Client: The target is the Co2+/Mg2+ efflux protein ApaG from Phycisphaerae.

Target sequence: MQRPAPHTTGSVSLTRGFRVSVSPRFEPDHSDPAEPRFVFSYRIRIRNESDIRAQLLSRDWKITDGRGVTHLVRGDGVVGHQPDLSPGQGFEYSSFCPLPTDWGTMEGAYTMETVNPDGSRGERFQIEVGRFYLMT

Starting binder: MTREEQIEQLRKYFLENPGDPVFQALFKIVYKGNYSDEQIKEVKKFAADNGMDFDNIKSLFKEVMSSH

The two are predicted to dock like this:
């Protein structure tokens, strides 16, 4: 898999009024190219720009390294939280992704659940995390 | 403290402390197997400072690096 030259490494996606923005960064102090190990961090910002309240329940990731090796990751919440977002609210978090190559990609989705005005639970739906690039 | 809270605390620590050599030591001990006696001592001290034993801090680190 050839190293891409994207105009931007981050991503922004809008799904049903939920905006997901990602800002990746190379972490040289945690990396060791000789092993090889290339550690990246990324900051995710989720903003509810809709008129519905929904709670983030889980995440799904597809992580692909520079050799094309892909790993799937699924888990409840994000960084130990299931943020409950009313209209206009947001949540931010950061995480790590170690790769054996000096570049790769991540993409995925969050599963959301609506919360009705009476507090009852409603529809589940996914919001997109657009592909972002982990690059030295 | 719950396991998820432990994971978040360790993740936050390493995001905020990029120069701390314990990250490199933990990574080598958990994944590569190519580490020194000094790195073992460093990780044991780090674990003790956080109320954990050596095996617990290793498993926690693996969860941090693999959980995304």
């Amino acid at each position: 898999m050839q190293r891409p030259a994207p105009h931007t490494t981050g991503s922004v996606s809008l799904t049903r009024g939920f905006r997901v923005s990602v800002s990746p960064r190379f972490e040289p102090d945690h990396s060791d190219p000789a092993e090889p190990r290339f550690v990246f961090s990324y900051r995710i910002r989720i903003r509810n720009e809709s008129d519905i309240r929904a709670q983030l329940l889980s995440r799904d990731w597809k992580i692909t390294d520079g050799r094309g090796v892909t790993h799937l990751v699924r888990g409840d919440g994000v960084v130990g939280h299931q943020p409950d977002l009313s209209p206009g609210q947001g949540f931010e978090y950061s995480s790590f992704c170690p790769l054996p190559t000096d570049w790769g990609t991540m993409e995925g989705a969050y599963t959301m659940e609506t919360v009705n005005p009476d507090g009852s639970r409603g529809e589940r739906f996914q919001i997109e995390v657009g592909r972002f690039y982990l690059m030295t | 403290m719950t396991r998820e809270e432990q994971i978040e605390q360790l993740r936050k620590y390493f995001l905020e402390n990029p120069g701390d050599p314990v990250f490199q030591a933990l990574f080598k001990i958990v994944y590569k197997g190519n580490y020194s006696d000094e790195q073992i001592k460093e990780v044991k001290k780090f674990a003790a400072d956080n109320g954990m034993d050596f095996d617990n801090i290793k498993s926690l680190f693996k969860e941090v690096m693999s959980s995304h």

Consultant: All structures and changes in binding here are computed predictions, not measurements.

Client: What does L15F do in the binder's first helix?

Consultant: It is predicted to bind better. Leu15 rests on the target's Ser94 and Phe96, while phenylalanine also reaches Ser41 and Ser95. The broader ring probably covers these strands more fully, though the binder also shifts, changing contacts elsewhere. This becomes the working design.

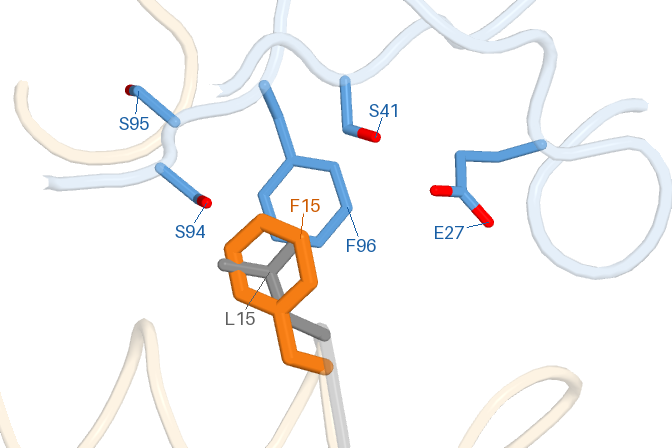
L15F near target Ser41, Ser94, Ser95 and Phe96, with the old side chain gray, the new one orange and target residues blue. Each close-up shows one of several predicted models, with close polar atoms joined by dashes; the description keeps to bonds found in a majority of the models.

Client: And E4N/F23Y, in helices 1 and 2?

Consultant: The predicted effect is strongly negative. Before the edits, binder Glu4 touches target Gly80, and binder Phe23 lies against target His30 and Val39. The variant cannot be placed reliably, so its contacts offer no explanation, and neither edit can be singled out.

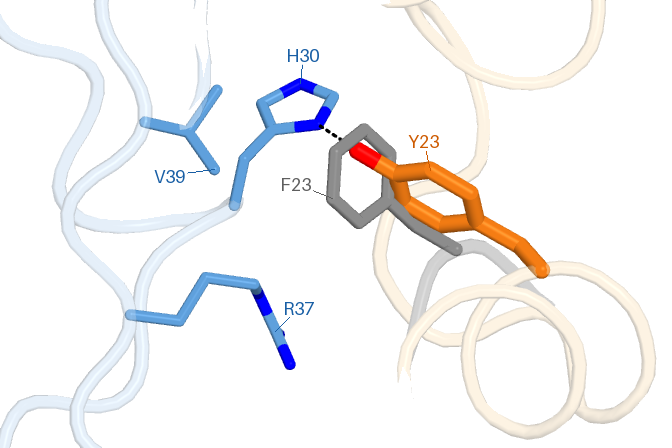
F23Y with target His30, Arg37 and Val39.

Client: How about V64T in helix 4?

Consultant: It is predicted to bind much worse. Val64 touches the target's Phe96 and makes a backbone hydrogen bond to its Ser95. Threonine keeps no consistent contact, and the binder shifts. The two side chains have similar shapes, so trading a methyl for a hydroxyl probably suits this nonpolar spot poorly.

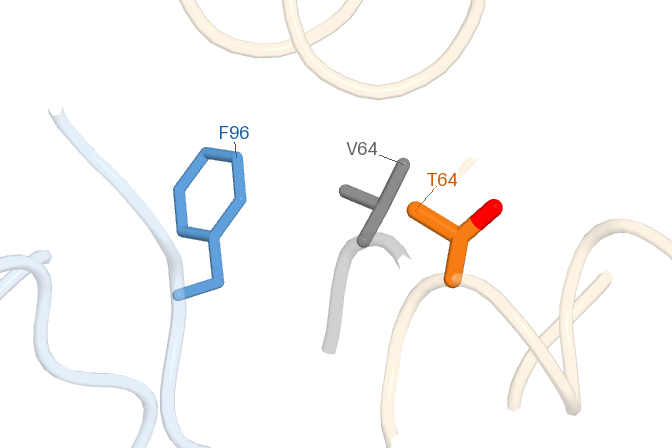
V64T beside target Phe96.

Client: What happens with F27W/K32R in helix 2?

Consultant: Together they are predicted to be very helpful. Binder Trp27 keeps phenylalanine's contacts with target Arg37 and Pro98, and hydrogen-bonds to target Glu35, which its ring NH makes possible. Binder Lys32 merely touches Glu35, whereas arginine adds a salt bridge and a hydrogen bond to that residue's backbone. Both plausibly secure this acidic loop, but their shares cannot be separated. The working design takes both.

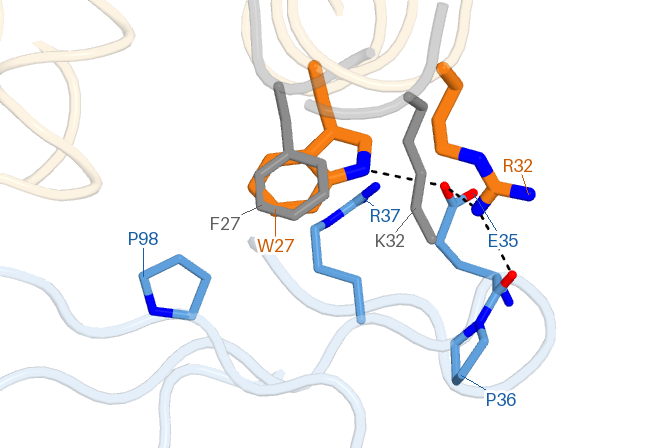
F27W and K32R around target Glu35, Arg37 and Pro98.

Client: What about F14Y/F15L, side by side in helix 1?

Consultant: The pair is predicted to bind far worse. Binder Tyr14 keeps phenylalanine's contacts with target His30 and Phe96, but Leu15 retains only Phe96 from the strand patch. Binder Phe23 also loses its packing. Undoing the earlier L15F is a likely contributor, although the tyrosine may matter too.

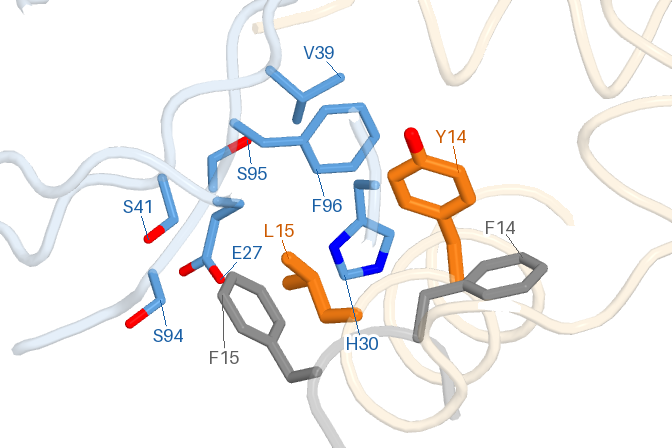
F14Y and F15L near target His30, Ser41, Ser94, Ser95 and Phe96.

Client: And reversing a binder charge with R32E?

Consultant: That is predicted to be harmful. Glutamate still touches the target's Glu35, but arginine's salt bridge and hydrogen bond are gone, and two negative charges now sit close together. This suggests that charge pairing matters here, so Arg32 stays.

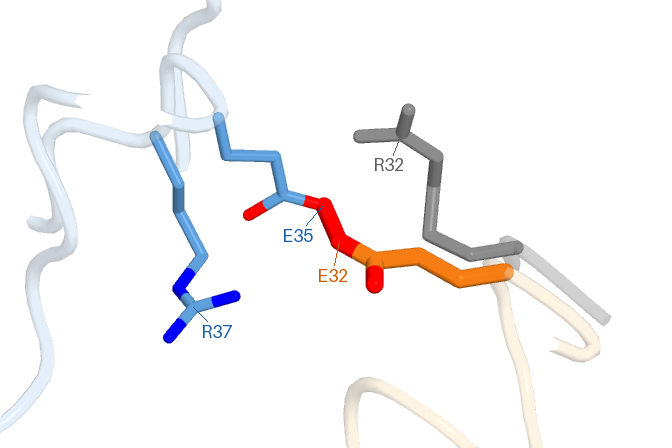
R32E with target Glu35 and Arg37.

Client: How does R11K/F15L fare in helix 1?

Consultant: Its predicted effect is sharply negative. Binder Arg11 lies against target Val79 and Phe96; lysine leaves Val79, keeps Phe96 and hydrogen-bonds to Ser95. Binder Leu15 again touches only Phe96. Both variants that restore leucine lose the same strand coverage, which points toward the ring's importance without clearing the lysine.

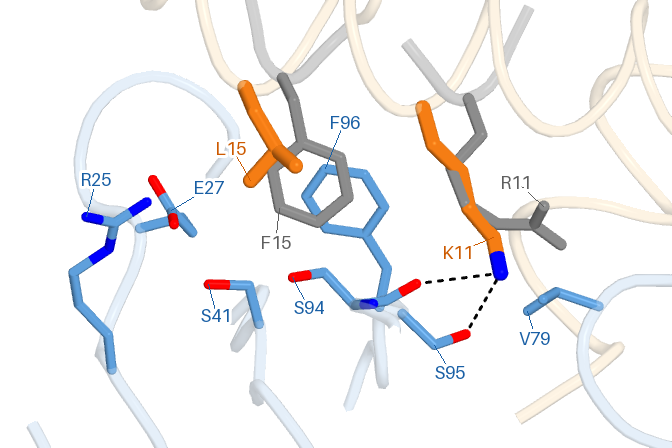
R11K and F15L near target Ser41, Val79, Ser94, Ser95 and Phe96.

Client: What does M65W do in helix 4?

Consultant: Predicted binding is much worse. Met65 fits against the target's Phe96 and Pro98. Tryptophan trades Pro98 for His30, while binder Phe14 loses its packing on both His30 and Phe96. The bulky, rigid ring seems to crowd a space that flexible methionine fits.

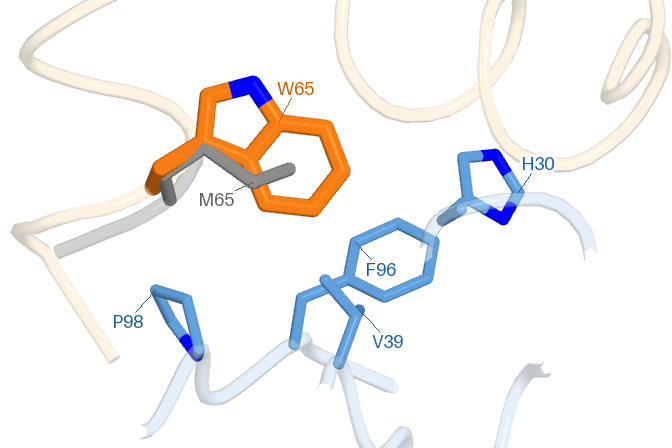
M65W among target His30, Val39, Phe96 and Pro98.

Client: And M65R at the same position?

Consultant: It too is predicted to be very harmful, and no dependable bound arrangement emerges. Arginine is flexible, but it would bring a charge to where methionine meets the target's nonpolar Phe96 and Pro98. My inference is that both size and nonpolar character count, so the working design keeps Met65.

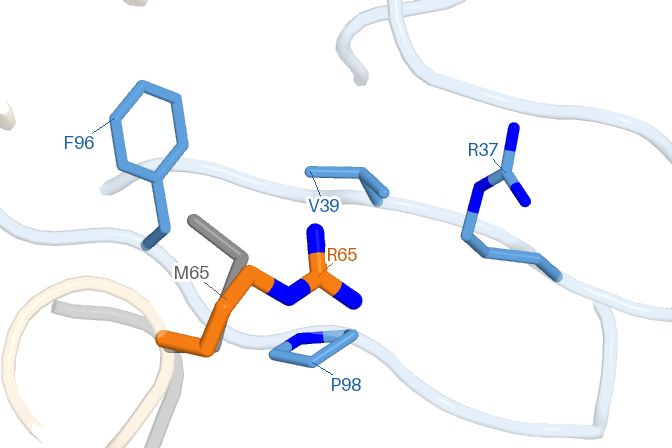
M65R, laid onto the earlier design's pose, near target Arg37, Val39, Phe96 and Pro98.

Client: What about E4S/F23Y?

Consultant: This variant is predicted to bind far worse. Binder Glu4 only grazes target Gly80, and serine makes no lasting contact. Binder Tyr23 hydrogen-bonds to the backbone of target His30 and still touches that residue, but gives up phenylalanine's packing on Arg37 and Val39. Binder Phe14 loses packing too. Tyrosine is the suspect common to this variant and E4N/F23Y, though position 4 changes in both.

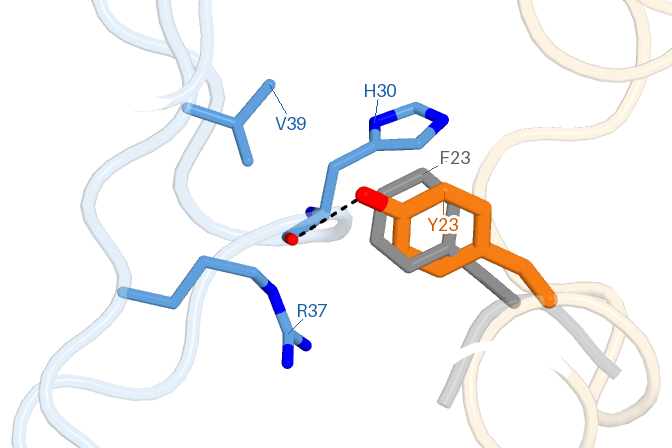
F23Y beside target His30, Arg37 and Val39.

Client: And R32L/H68Y, which includes the binder's C-terminal residue?

Consultant: The predicted effect is heavily negative, with no trustworthy placement on the target. Leucine cannot make arginine's salt bridge to target Glu35. Binder His68 nestles against target Trp61, Ile63, Val73, Cys97 and Met106, hydrogen-bonding to Tyr42 and the backbone of Phe96. A larger tyrosine might not fit there, but either edit could be responsible.

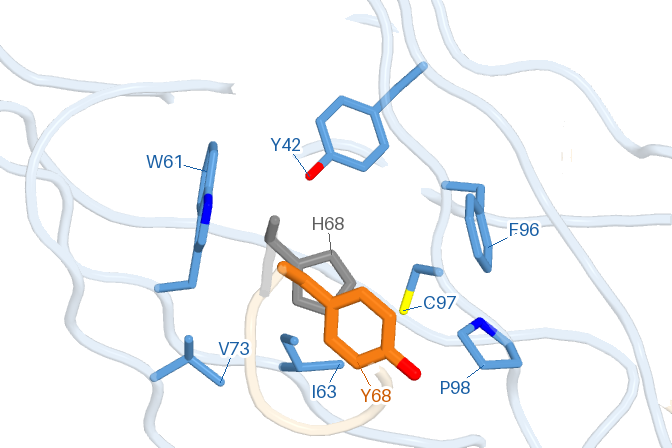
H68Y among target Tyr42, Trp61, Ile63, Val73, Phe96 and Cys97.

Client: How about F14A/Q24E, in helices 1 and 2?

Consultant: The pair is predicted to be harmless, with no clear gain. Binder Ala14 loses the ring's packing on target His30, but keeps its backbone hydrogen bond there and still touches Phe96. Binder Gln24 only brushes target Asp32 and Arg37; glutamate forms a salt bridge with Arg37, while approaching the like charges of Asp32 and Glu35. Gains and losses may cancel. The working design is unchanged.

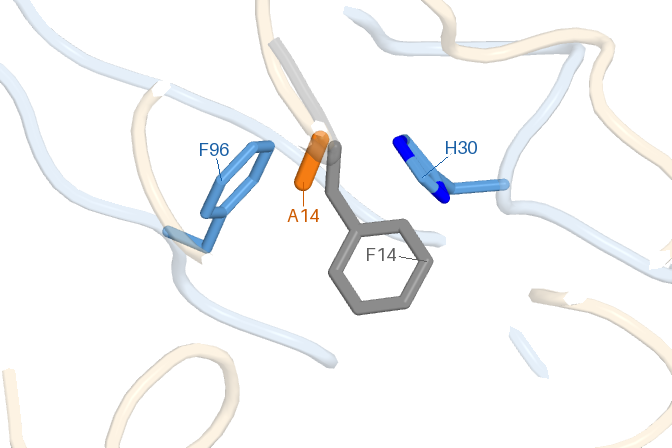
F14A with target His30 and Phe96.

Client: What comes of K41R/F54L, in helices 3 and 4?

Consultant: Predicted binding is about the same. Neither binder position makes sustained contact with the target, before or after. Both edits also preserve the general chemistry, positive at 41 and nonpolar at 54, which may explain the tolerance. Neither is carried forward.

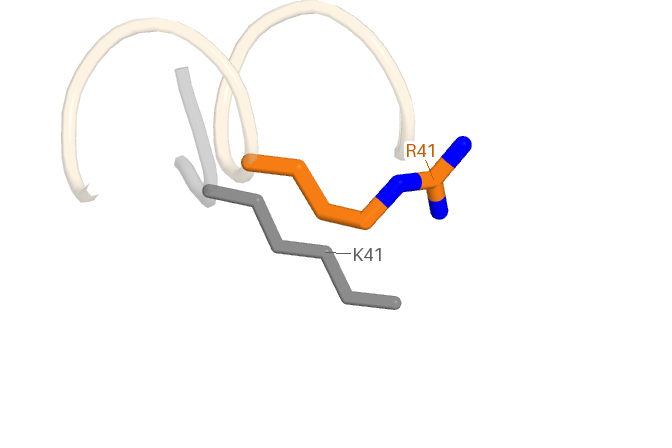
K41R, with no target residue close enough to be drawn.

Client: And F23M on its own?

Consultant: It is predicted to bind much worse. Phe23 sits against the target's His30, Arg37 and Val39, and with methionine the complex is too uncertain to describe. Being nonpolar is apparently not enough. Taken with the tyrosine variants, this suggests a preference for a flat ring without a hydroxyl.

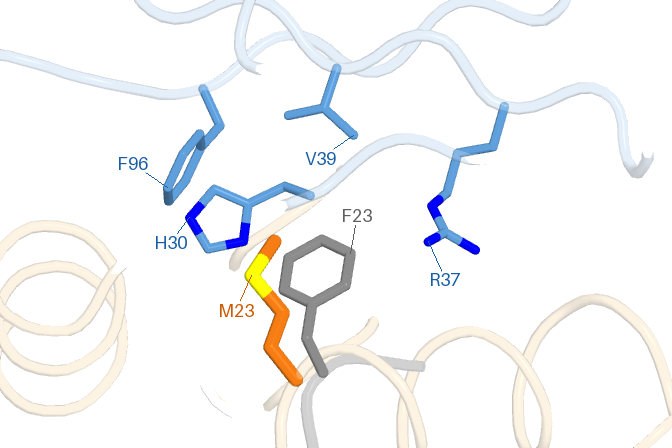
F23M near target His30, Arg37, Val39 and Phe96.

Client: What about F14Y/H68Y?

Consultant: The combination is predicted to be very harmful. Binder Phe14 normally meets target His30 and Phe96, and binder His68 fills the site by target Trp61 and Cys97. No convincing bound arrangement remains to show what changes. Each tyrosine also appears in another strongly disfavored pair, but never alone, so the cause stays open.

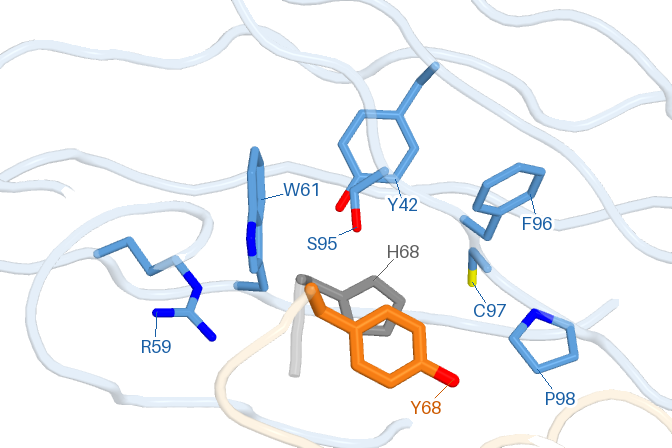
H68Y with target Tyr42, Arg59, Trp61, Phe96 and Cys97.

Client: And E4Q/Q24D?

Consultant: This variant is predicted to bind better. Where binder Glu4 skims target Gly80, glutamine settles against it and hydrogen-bonds to the backbone of Val79. Binder Asp24 replaces glutamine's faint contacts with a salt bridge to target Arg37. It remains near the negative Asp32 but, unlike the longer Glu24, avoids a close approach to Glu35. Either edit could supply the predicted gain, and both enter the working design.

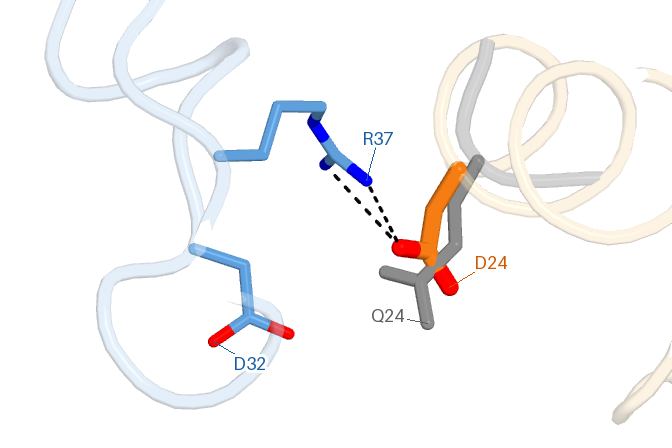
Q24D with target Asp32 and Arg37.

Client: Which design is best overall?

Consultant: The one carrying E4Q/L15F/Q24D/F27W/K32R. It is predicted to bind far better than the starting binder, and its modelled interface is confident.

Final binder: MTRQEQIEQLRKYFFENPGDPVFDALWKIVYRGNYSDEQIKEVKKFAADNGMDFDNIKSLFKEVMSSH

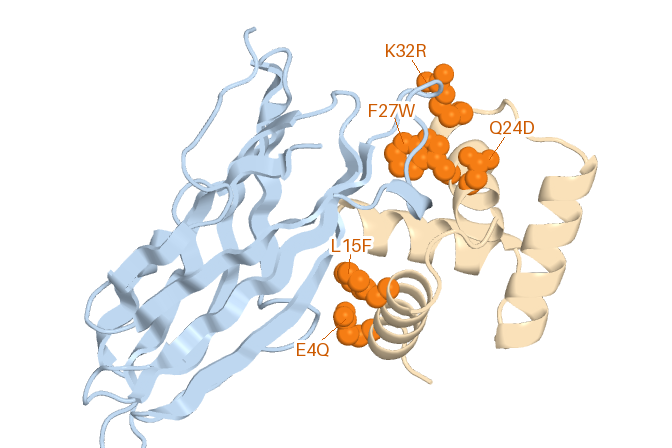
The whole final complex, with the target pale blue, the binder pale orange and side chains that differ from the start as orange spheres.

Client: What does this target want from a binder?

Consultant: The predictions favor close nonpolar packing around the target's Phe96, which binder Arg11, Phe14, Phe15, Val64 and Met65 all touch. Position 15 does better with a ring that also covers the neighboring target serines, 64 with a small nonpolar side chain, and 65 with a flexible, uncharged one. Phenylalanine is favored at 23, against target His30, Arg37 and Val39. The ring at 14 looks less essential, at least alongside Glu24.

Around that core, they favor matched polar partners: binder Trp27 and Arg32 for target Glu35, binder Asp24 for target Arg37, and binder Gln4 for the backbone of target Val79. These arrived in pairs, so their individual worth is less certain. Binder His68 is worth keeping in the site by target Trp61 and Cys97.

The predictions argue against threonine at binder position 64, tryptophan or arginine at 65, methionine at 23, a negative charge at 32 and a return to leucine at 15. Tyrosine at 14, 23 or 68 is also suspect, though that evidence comes only from paired edits.